# Side-chain replacements in a nanobody against A-type ATP synthase subunit D

Target, A-type ATP synthase subunit D: MMALDIKPTRSELINLKRRIKQTENGYNLLKMKRDGLFHEFRTLLSDMIAAREELVGTYREAVQSIGLASAIEGGLAVKSAAIAIARHPDVEVTRRNIMGVVVPSVVGTNLTTSIDERGTGLIGGSAYIDEASDSYSTLVEKIVKAAEMEATLKRLLVEIEATKRRVNALEYVVIPQMEEARNFIQLRLEEMEREETFRLKRFKNK

Starting nanobody: QVQLVESGGGLVQVGGSLRLSCVVSGSISSSSVMGWYRQAPGKRREMVADIYSSGFAYYAGSVKGRFTISRDNAKKTSYLQMNNVKPEDTGVYYCRLYSGKSYWGQGTQVTVSS

Predicted complex (target, then binder):
């Protein structure tokens, strides 16, 4: 708490009581923040489970599409089409705020291609290879979404743990220490007032 | 059987607004994902927005800030609010539900005119 190298005074008591009240207000606000962050975390965790389930399903659909394309067009044609694709997917990361926690907001770019951008040629192209390409583009989009959710969950968890530590410190250490200091000062002031009253009584009686 | 019915498509002027709806019939799992895709003339179908049962939404970069997806879990309905529409938003909009597998609606035409 502090070293008590100054005399207890009424002014010191009033100041300490004010600080205790301010600290209690901050404690209550931190508890509300903790509860709110935990609610957001639980909600997003539920969504992450749904997103992961969808990702597995999307992967299965993509694998089936490439299998069908290979069966109909031959594996060499599919491999040739894959080699002809010249562009790479990219992502843009921005920021958003959840209850004071800055988390990533991720947007994929170049994740899907138009018919003329695939490098497979429009004349003589295969609908099966095109469908497989669309399926894998969708898969990459879902991976980006899942990565955003995971990054957000990690940031929220870190802040939740930090907030919990601050709440516990205020509740079990800081506030009790301030209350002990308040009680000590009150006792000392009562002792000093009793001493002064006794001294005045002796002076008046004689 | 799961069936999806879109509504709300039509003609809209550049800068205007339009609201699409999709009603799902049949059983939906608690982990379902609802979304909207679109297909413009001469282009492949692309994702526009996804929304989870909690209300968490994810948007394609081309529509982020202009479109808003929402869902009513009790009515098994998703909504796509399209604001500040552009000519490139023209196309057929498809409702999608992922619940164990992908389900698709028949599509609704949106045409943006000058």
């Amino acid at each position: 708490m502090m070293a008590l190298d100054i005399k207890p005074t009424r002014s010191e008591l009033i100041n300490l009581k004010r600080r205790i009240k301010q600290t209690e207000n901050g404690y209550n606000l931190l508890k509300m923040k903790r509860d709110g962050l935990f609610h957001e975390f639980r909600t997003l965790l539920s969504d992450m489970i749904a997103a992961r389930e969808e990702l597995v399903g999307t992967y299965r659909e993509a694998v089936q599409s490439i299998g069908l394309a290979s069966a109909i067009e031959g594996g060499l044609a599919v491999k040739s089409a894959a080699i002809a694709i010249a562009r790479h997917p990219d992502v843009e990361v921005t920021r958003r705020n959840i209850m004071g926690v800055v988390v990533p907001s991720v947007v994929g770019t170049n994740l899907t291609t138009s018919i003329d951008e695939r490098g497979t040629g429009l004349i003589g192209g295969s609908a099966y290879i095109d469908e497989a390409s669309d399926s894998y583009s969708t898969l990459v989009e879902k991976i980006v979404k899942a990565a955003e959710m995971e990054a957000t969950l990690k940031r929220l968890l870190v802040e939740i743990e930090a907030t919990k530590r601050r709440v516990n410190a205020l509740e079990y250490v800081v506030i009790p220490q301030m209350e002990e200091a308040r009680n000590f000062i009150q006792l000392r002031l009562e002792e000093m007032e009793r001493e002064e009253t006794f001294r005045l009584k002796r002076f008046k009686n004689k | 059987q799961v069936q999806l019915v879109e509504s709300g498509g039509g003609l809209v002027q550049v800068g205007g607004s339009l609201r699409l709806s999709c009603v799902v019939s049949g059983s939906i799992s608690s982990s379902s994902v609802m979304g909207w895709y679109r297909q413009a003339p001469g282009k492949r179908r692309e994702m526009v927005a996804d929304i989870y049962s909690s209300g968490f939404a994810y948007y394609a970069g081309s529509v982020k800030g202009r479109f808003t997806i929402s869902r009513d879990n009790a009515k098994k309905t998703s909504y796509l609010q399209m604001n500040n529409v552009k000519p490139e938003d023209t196309g057929v909009y498809y409702c999608r539900l992922y619940s164990g597998k992908s389900y698709w609606g028949q599509g609704t035409q949106v045409t943006v005119s000058s």

The site lay mainly on helices, with an acidic stretch (target Asp47, Glu53, Glu54), a hydrophobic patch (Leu44, Ala50, Ala51, Met149) and two lysines (Lys142, Lys145) flanked by glutamates. Both chains are numbered sequentially, without an antibody scheme. All structures and outcomes here were computed, not measured, and real binding may differ.

## 1. S54R + Y98A + K101R

Binder Ser54, in CDR2, packed against target Thr43 and hydrogen-bonded to Asp47. In CDR3, Tyr98 rested on target Glu54, while Lys101 had no lasting contact.

The variant underperformed the starting design in silico. It could not be placed reliably on the target, so no single replacement could be blamed.

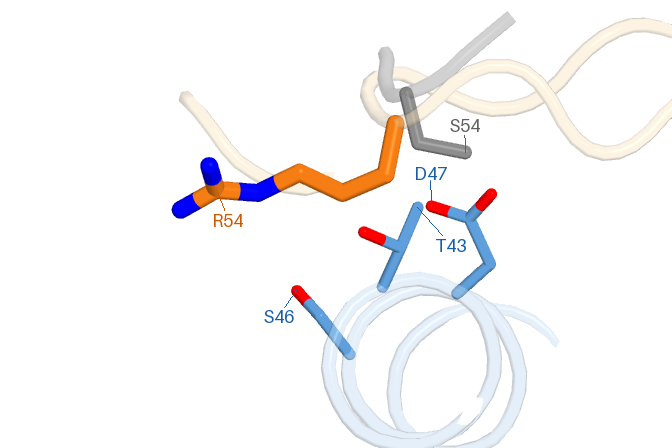
S54R near target Thr43, Ser46 and Asp47, with the old side chain gray, the new one orange and target residues blue. Throughout, dashed lines are the polar contacts of just the one model drawn; a bond that most other predictions lack is treated as absent in the text.

## 2. D50Y + S54P + Y58F

All three positions were in CDR2. Binder Asp50 formed salt bridges with target Lys142 and Lys145, Ser54 met Thr43 and Asp47, and Tyr58 lay against Lys145.

The combination was predicted to be strongly deleterious, and its placement was uncertain. Losing the carboxylate beside two lysines may have hurt, as may the backbone restriction from proline.

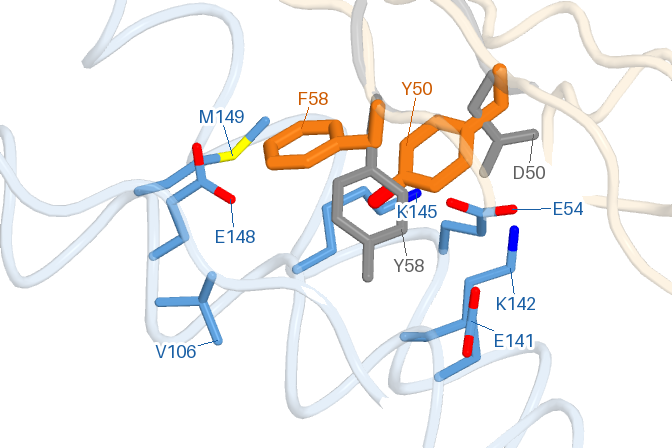
D50Y and Y58F, overlaid on the earlier pose, near target Lys142, Lys145 and Glu148.

## 3. S31D + V33I + Y98R

In CDR1, binder Ser31 hydrogen-bonded to target Glu53, and Val33 grazed Ala50 and Glu54. Tyr98 also contacted Glu54.

This variant was far inferior by the score, with no dependable binding geometry. An aspartate beside Glu53 could have been repelled, although that effect was not isolated.

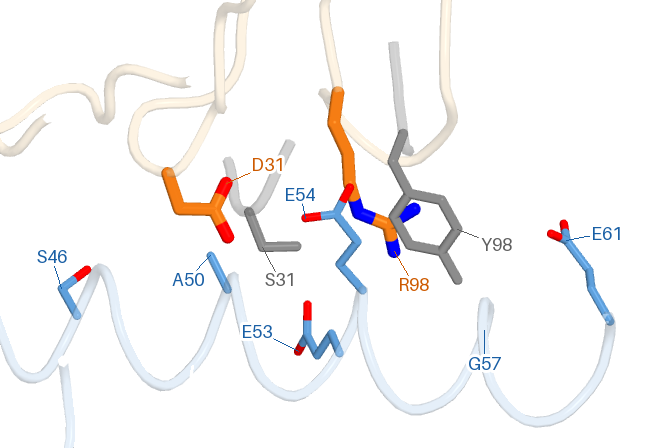
S31D and Y98R near target Ala50, Glu53 and Glu54.

## 4. F56Y

Binder Phe56, in CDR2, sat against target Leu44 and Met149.

The replacement was predicted to be beneficial, and the variant became the best design so far. Tyrosine kept both hydrophobic contacts and added a hydrogen bond to target Glu148. Its hydroxyl probably suited the polar rim of this patch.

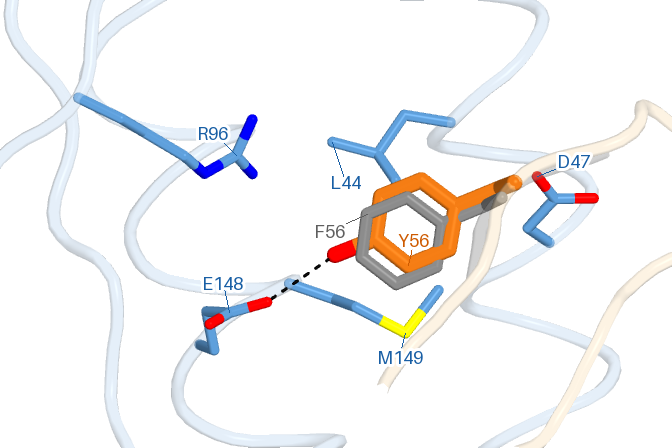
F56Y among target Leu44, Glu148 and Met149.

## 5. S102D

Binder Ser102, in CDR3, only brushed target Glu61.

The variant was expected to be a weaker binder than the F56Y design. Asp102 lay near target Glu54, and binder Arg96 came close to target Lys145. These like-charge pairings may explain the loss.

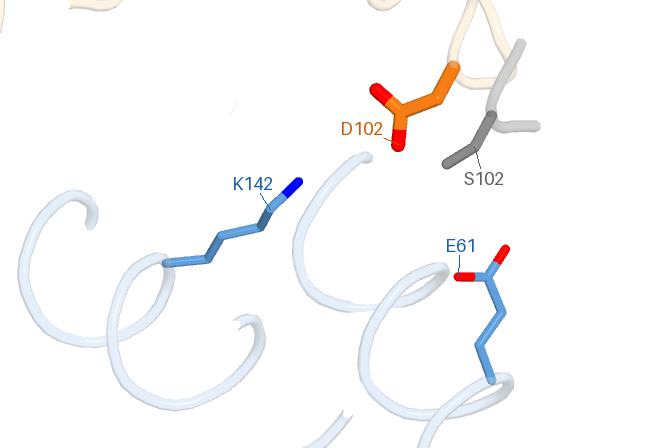
S102D with target Glu61 and Lys142.

## 6. Y56P + R96K + S102I

Binder Tyr56 contacted target Leu44, Met149 and Glu148. In CDR3, binder Arg96 formed a salt bridge with target Glu54, and Ser102 skimmed Glu61.

In silico, the variant badly underperformed the best design so far, and no trustworthy complex emerged. Removing the ring from the hydrophobic patch was one plausible cause.

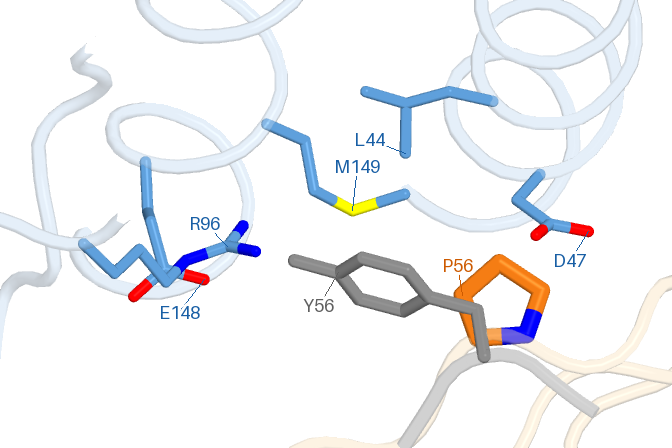
Y56P, overlaid on the earlier pose, near target Leu44, Glu148 and Met149.

## 7. S31L + D50W + R96S

Binder Ser31 now lightly touched target Ala50. Asp50 paired with target Lys142 and Lys145, and binder Arg96 with Glu54.

A much weaker binder was expected, and its position was unresolved. The variant had given up both charged side chains bridging to this part of the target, which probably mattered.

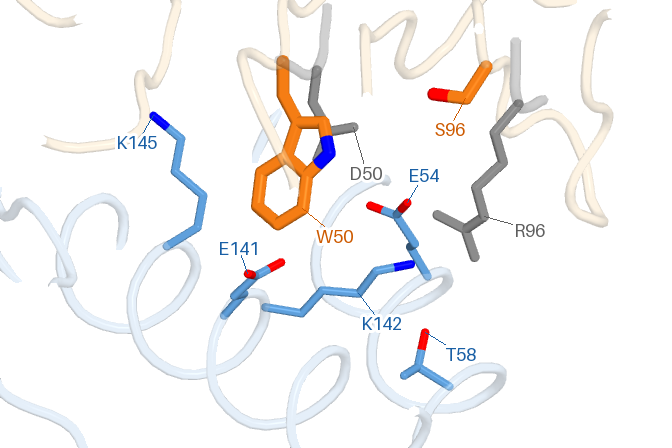
D50W and R96S near target Glu54, Lys142 and Lys145.

## 8. Y98R

Binder Tyr98 lay against target Glu54.

The replacement was predicted to be highly deleterious, leaving no credible pose. Arginine looks complementary to nearby glutamates, but charge alone was evidently insufficient in this background, and the contacts did not explain why.

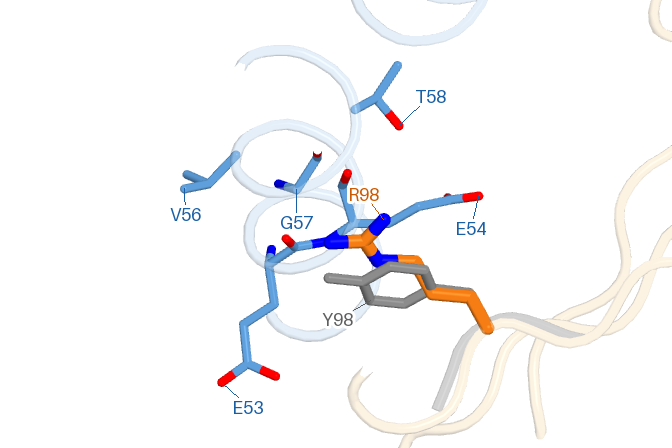
Y98R, overlaid on the earlier pose, near target Glu53 and Glu54.

## 9. V33D + R96H + Y98F

All three binder residues faced target Glu54: Val33 marginally, Arg96 through a salt bridge and Tyr98 through packing.

By the score, the variant was markedly inferior, and its docking was unreliable. Adding an acid while exchanging arginine for a mostly neutral histidine likely suited this acidic surface poorly.

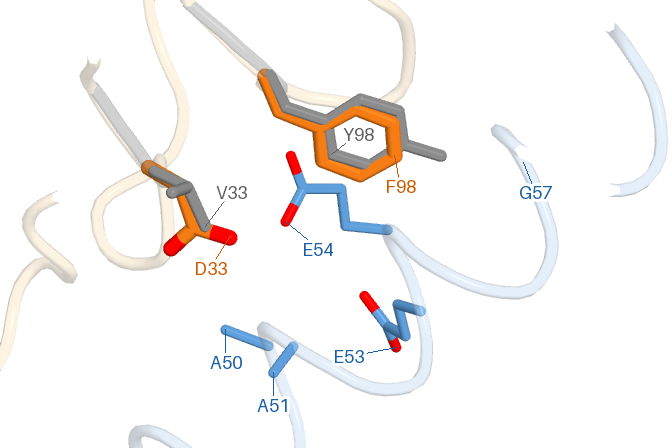
V33D and Y98F, overlaid on the earlier pose, near target Ala50, Glu53 and Glu54.

## 10. S32N + S53R + S54A

Binder Ser32 (CDR1) and Ser53 (CDR2) had no persistent target contacts, while Ser54 hydrogen-bonded to target Asp47.

The variant outperformed the F56Y design in silico, and all three replacements were carried forward. Asn32 made no steady contact, Arg53 just reached Asp47, and Ala54 packed against target Thr43. The backbones of binder Ala54, Gly55 and Tyr56 hydrogen-bonded to Asp47. Binder Tyr52 gained a hydrogen bond to Glu54 but lost contact with Met149. Better seating of CDR2 around Asp47 may explain the gain, though no single replacement could be credited.

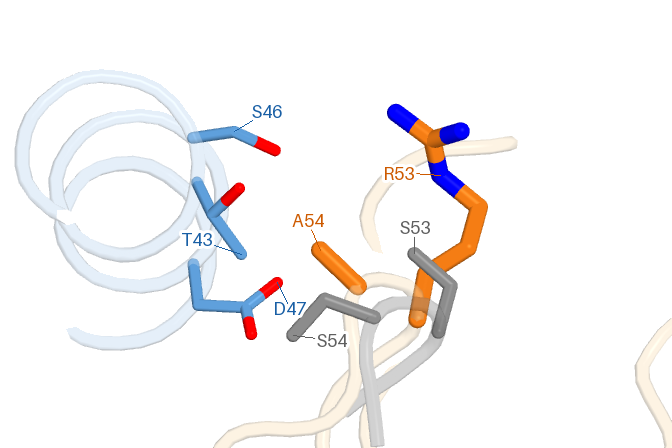
S53R and S54A near target Thr43, Ser46 and Asp47.

## 11. S102D

In the updated design, binder Ser102 still made only glancing contact with target Glu61.

This time the replacement was predicted to be severely deleterious. Asp102 found no steady partner, and the nanobody shifted. Despite some new hydrogen bonds, binder Ser31, Tyr37 and Met47 lost their contacts with target Glu53, Lys142 and Glu141, respectively. Both S102D results were consistent with negative charge being unwelcome near these glutamates.

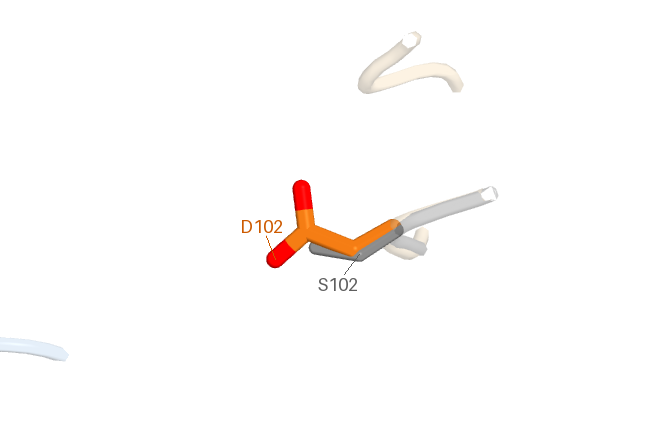
S102D, with the previous binder overlaid on the new pose.

## 12. Y52Q

Binder Tyr52, in CDR2, packed against target Asp47, Ala50, Ala51 and Lys145, and hydrogen-bonded to Glu54 and Lys145.

The variant was expected to bind far more weakly than the best design so far. It adopted a different pose, with Gln52 merely grazing target Ser46 and Ile49. Glutamine can form hydrogen bonds, but probably could not replace the broad ring lying over the two alanines.

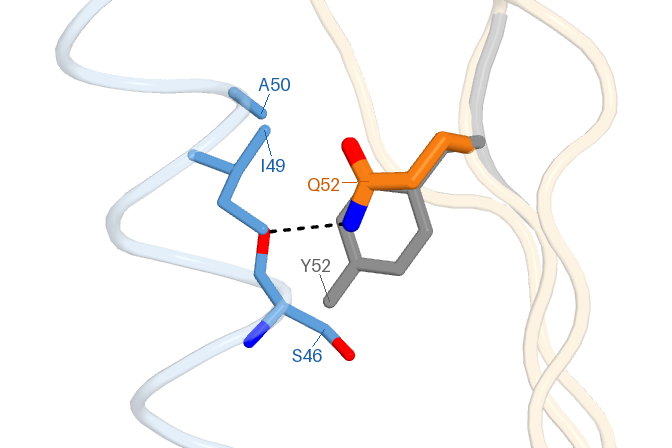
Y52Q near target Ser46, Ile49 and Ala50, with the previous binder overlaid on the new pose.

## 13. Y58F + R96E + Y98F

Binder Tyr58 hydrogen-bonded to the backbone of target Val106 and lay against Glu141, Lys145 and Glu148. Binder Arg96 and Tyr98 both engaged target Glu54.

The combination underperformed heavily in silico, with no convincing placement. Reversing the charge opposite Glu54 was a likely contributor, although two hydroxyls disappeared too.

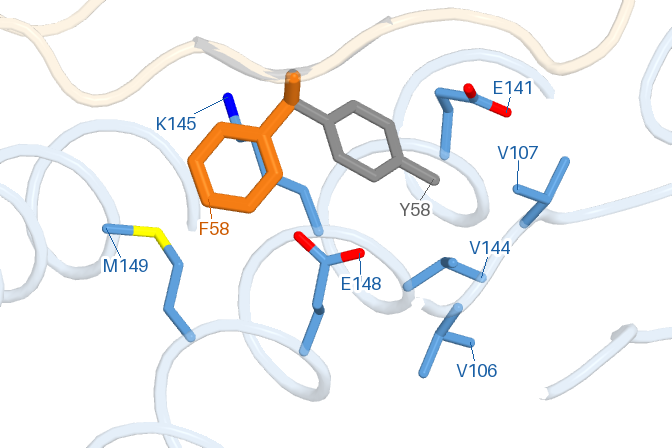
Y58F, overlaid on the earlier pose, near target Val106, Glu141, Lys145 and Glu148.

## 14. Y56F

Binder Tyr56 packed against target Leu44, Asp47 and Met149, hydrogen-bonding to Glu148 and, through its backbone, to Asp47.

The reversion was far inferior by the score, and the complex became uncertain. Together with variant 4, this suggested that the hydroxyl helped position CDR2.

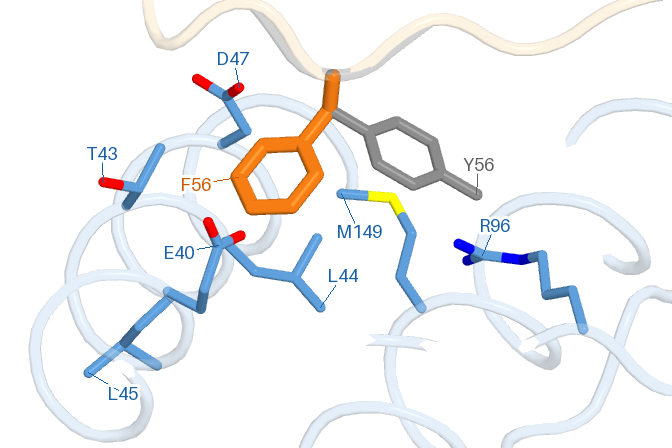
Y56F, overlaid on the earlier pose, near target Leu44, Asp47 and Met149.

## 15. S30P + Y58N + Y98R

Binder Ser30, in CDR1, had no stable contact. Tyr58 met target Val106, Glu141, Lys145 and Glu148, and Tyr98 rested on Glu54.

The variant was expected to be a stronger binder than variant 10, and was retained. The pose shifted, with Asn58 against target Lys142 and Lys145, and Arg98 forming salt bridges with Glu53 and Glu54. Pro30 had no steady partner. Binder Tyr52 regained Met149 and Arg53 engaged Thr43 and Asp47, while Ser31 and Tyr37 lost their hydrogen bonds. Since Y98R alone had been deleterious in variant 8, its salt bridges probably depended on the other replacements accumulated since then.

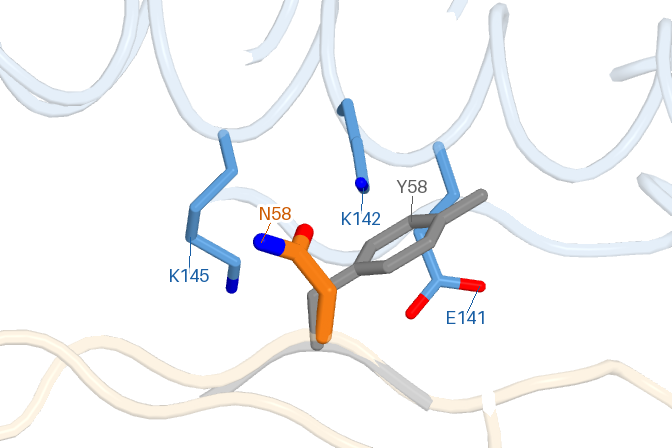
Y58N near target Glu141, Lys142 and Lys145, with the previous binder overlaid on the new pose.

## The final design and the target's preferences

Variant 15 was the best overall, carrying S30P + S32N + S53R + S54A + F56Y + Y58N + Y98R. It was far superior to the start by the score, although its predicted interface was only moderately confident.

Final nanobody: QVQLVESGGGLVQVGGSLRLSCVVSGSISPSNVMGWYRQAPGKRREMVADIYRAGYANYAGSVKGRFTISRDNAKKTSYLQMNNVKPEDTGVYYCRLRSGKSYWGQGTQVTVSS

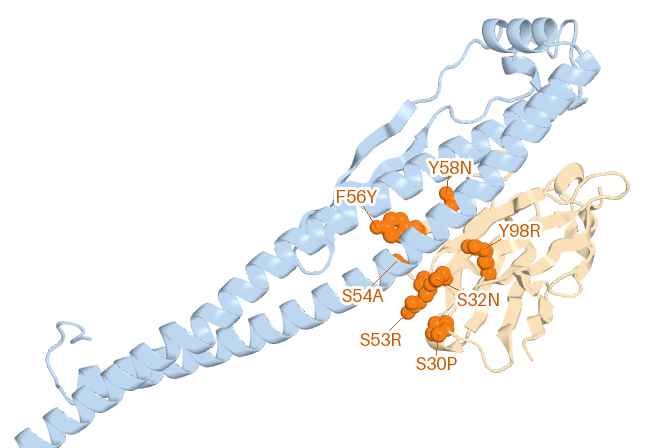
The final complex, with the target pale blue, the binder pale orange and side chains differing from the start as orange spheres.

The predictions favored two aromatic anchors: binder Tyr52 over target Ala50 and Ala51, and Tyr56 against Leu44 and Met149. Single replacements supported both, including the hydroxyl at 56, whose final hydrogen-bond partner was the target's Arg96. Between them, binder Arg53 and Ala54 offered backbone hydrogen bonds to target Asp47.

Around that core, the favored design matched charges, though most pairs were never tested separately. Binder Arg96 and Arg98 faced the target's Glu53 and Glu54 patch, and Asp50 paired with Lys142, which Asn58 also contacted. Framework Arg44 and Lys64 reached target Glu131 and Glu141.

The predictions argued against removing either tyrosine or placing aspartate at binder position 102. Every variant replacing binder Asp50 or Arg96 also fared poorly, always alongside other replacements. Arginine at 98 was favored only in the final combination, so it should not be assumed to help alone.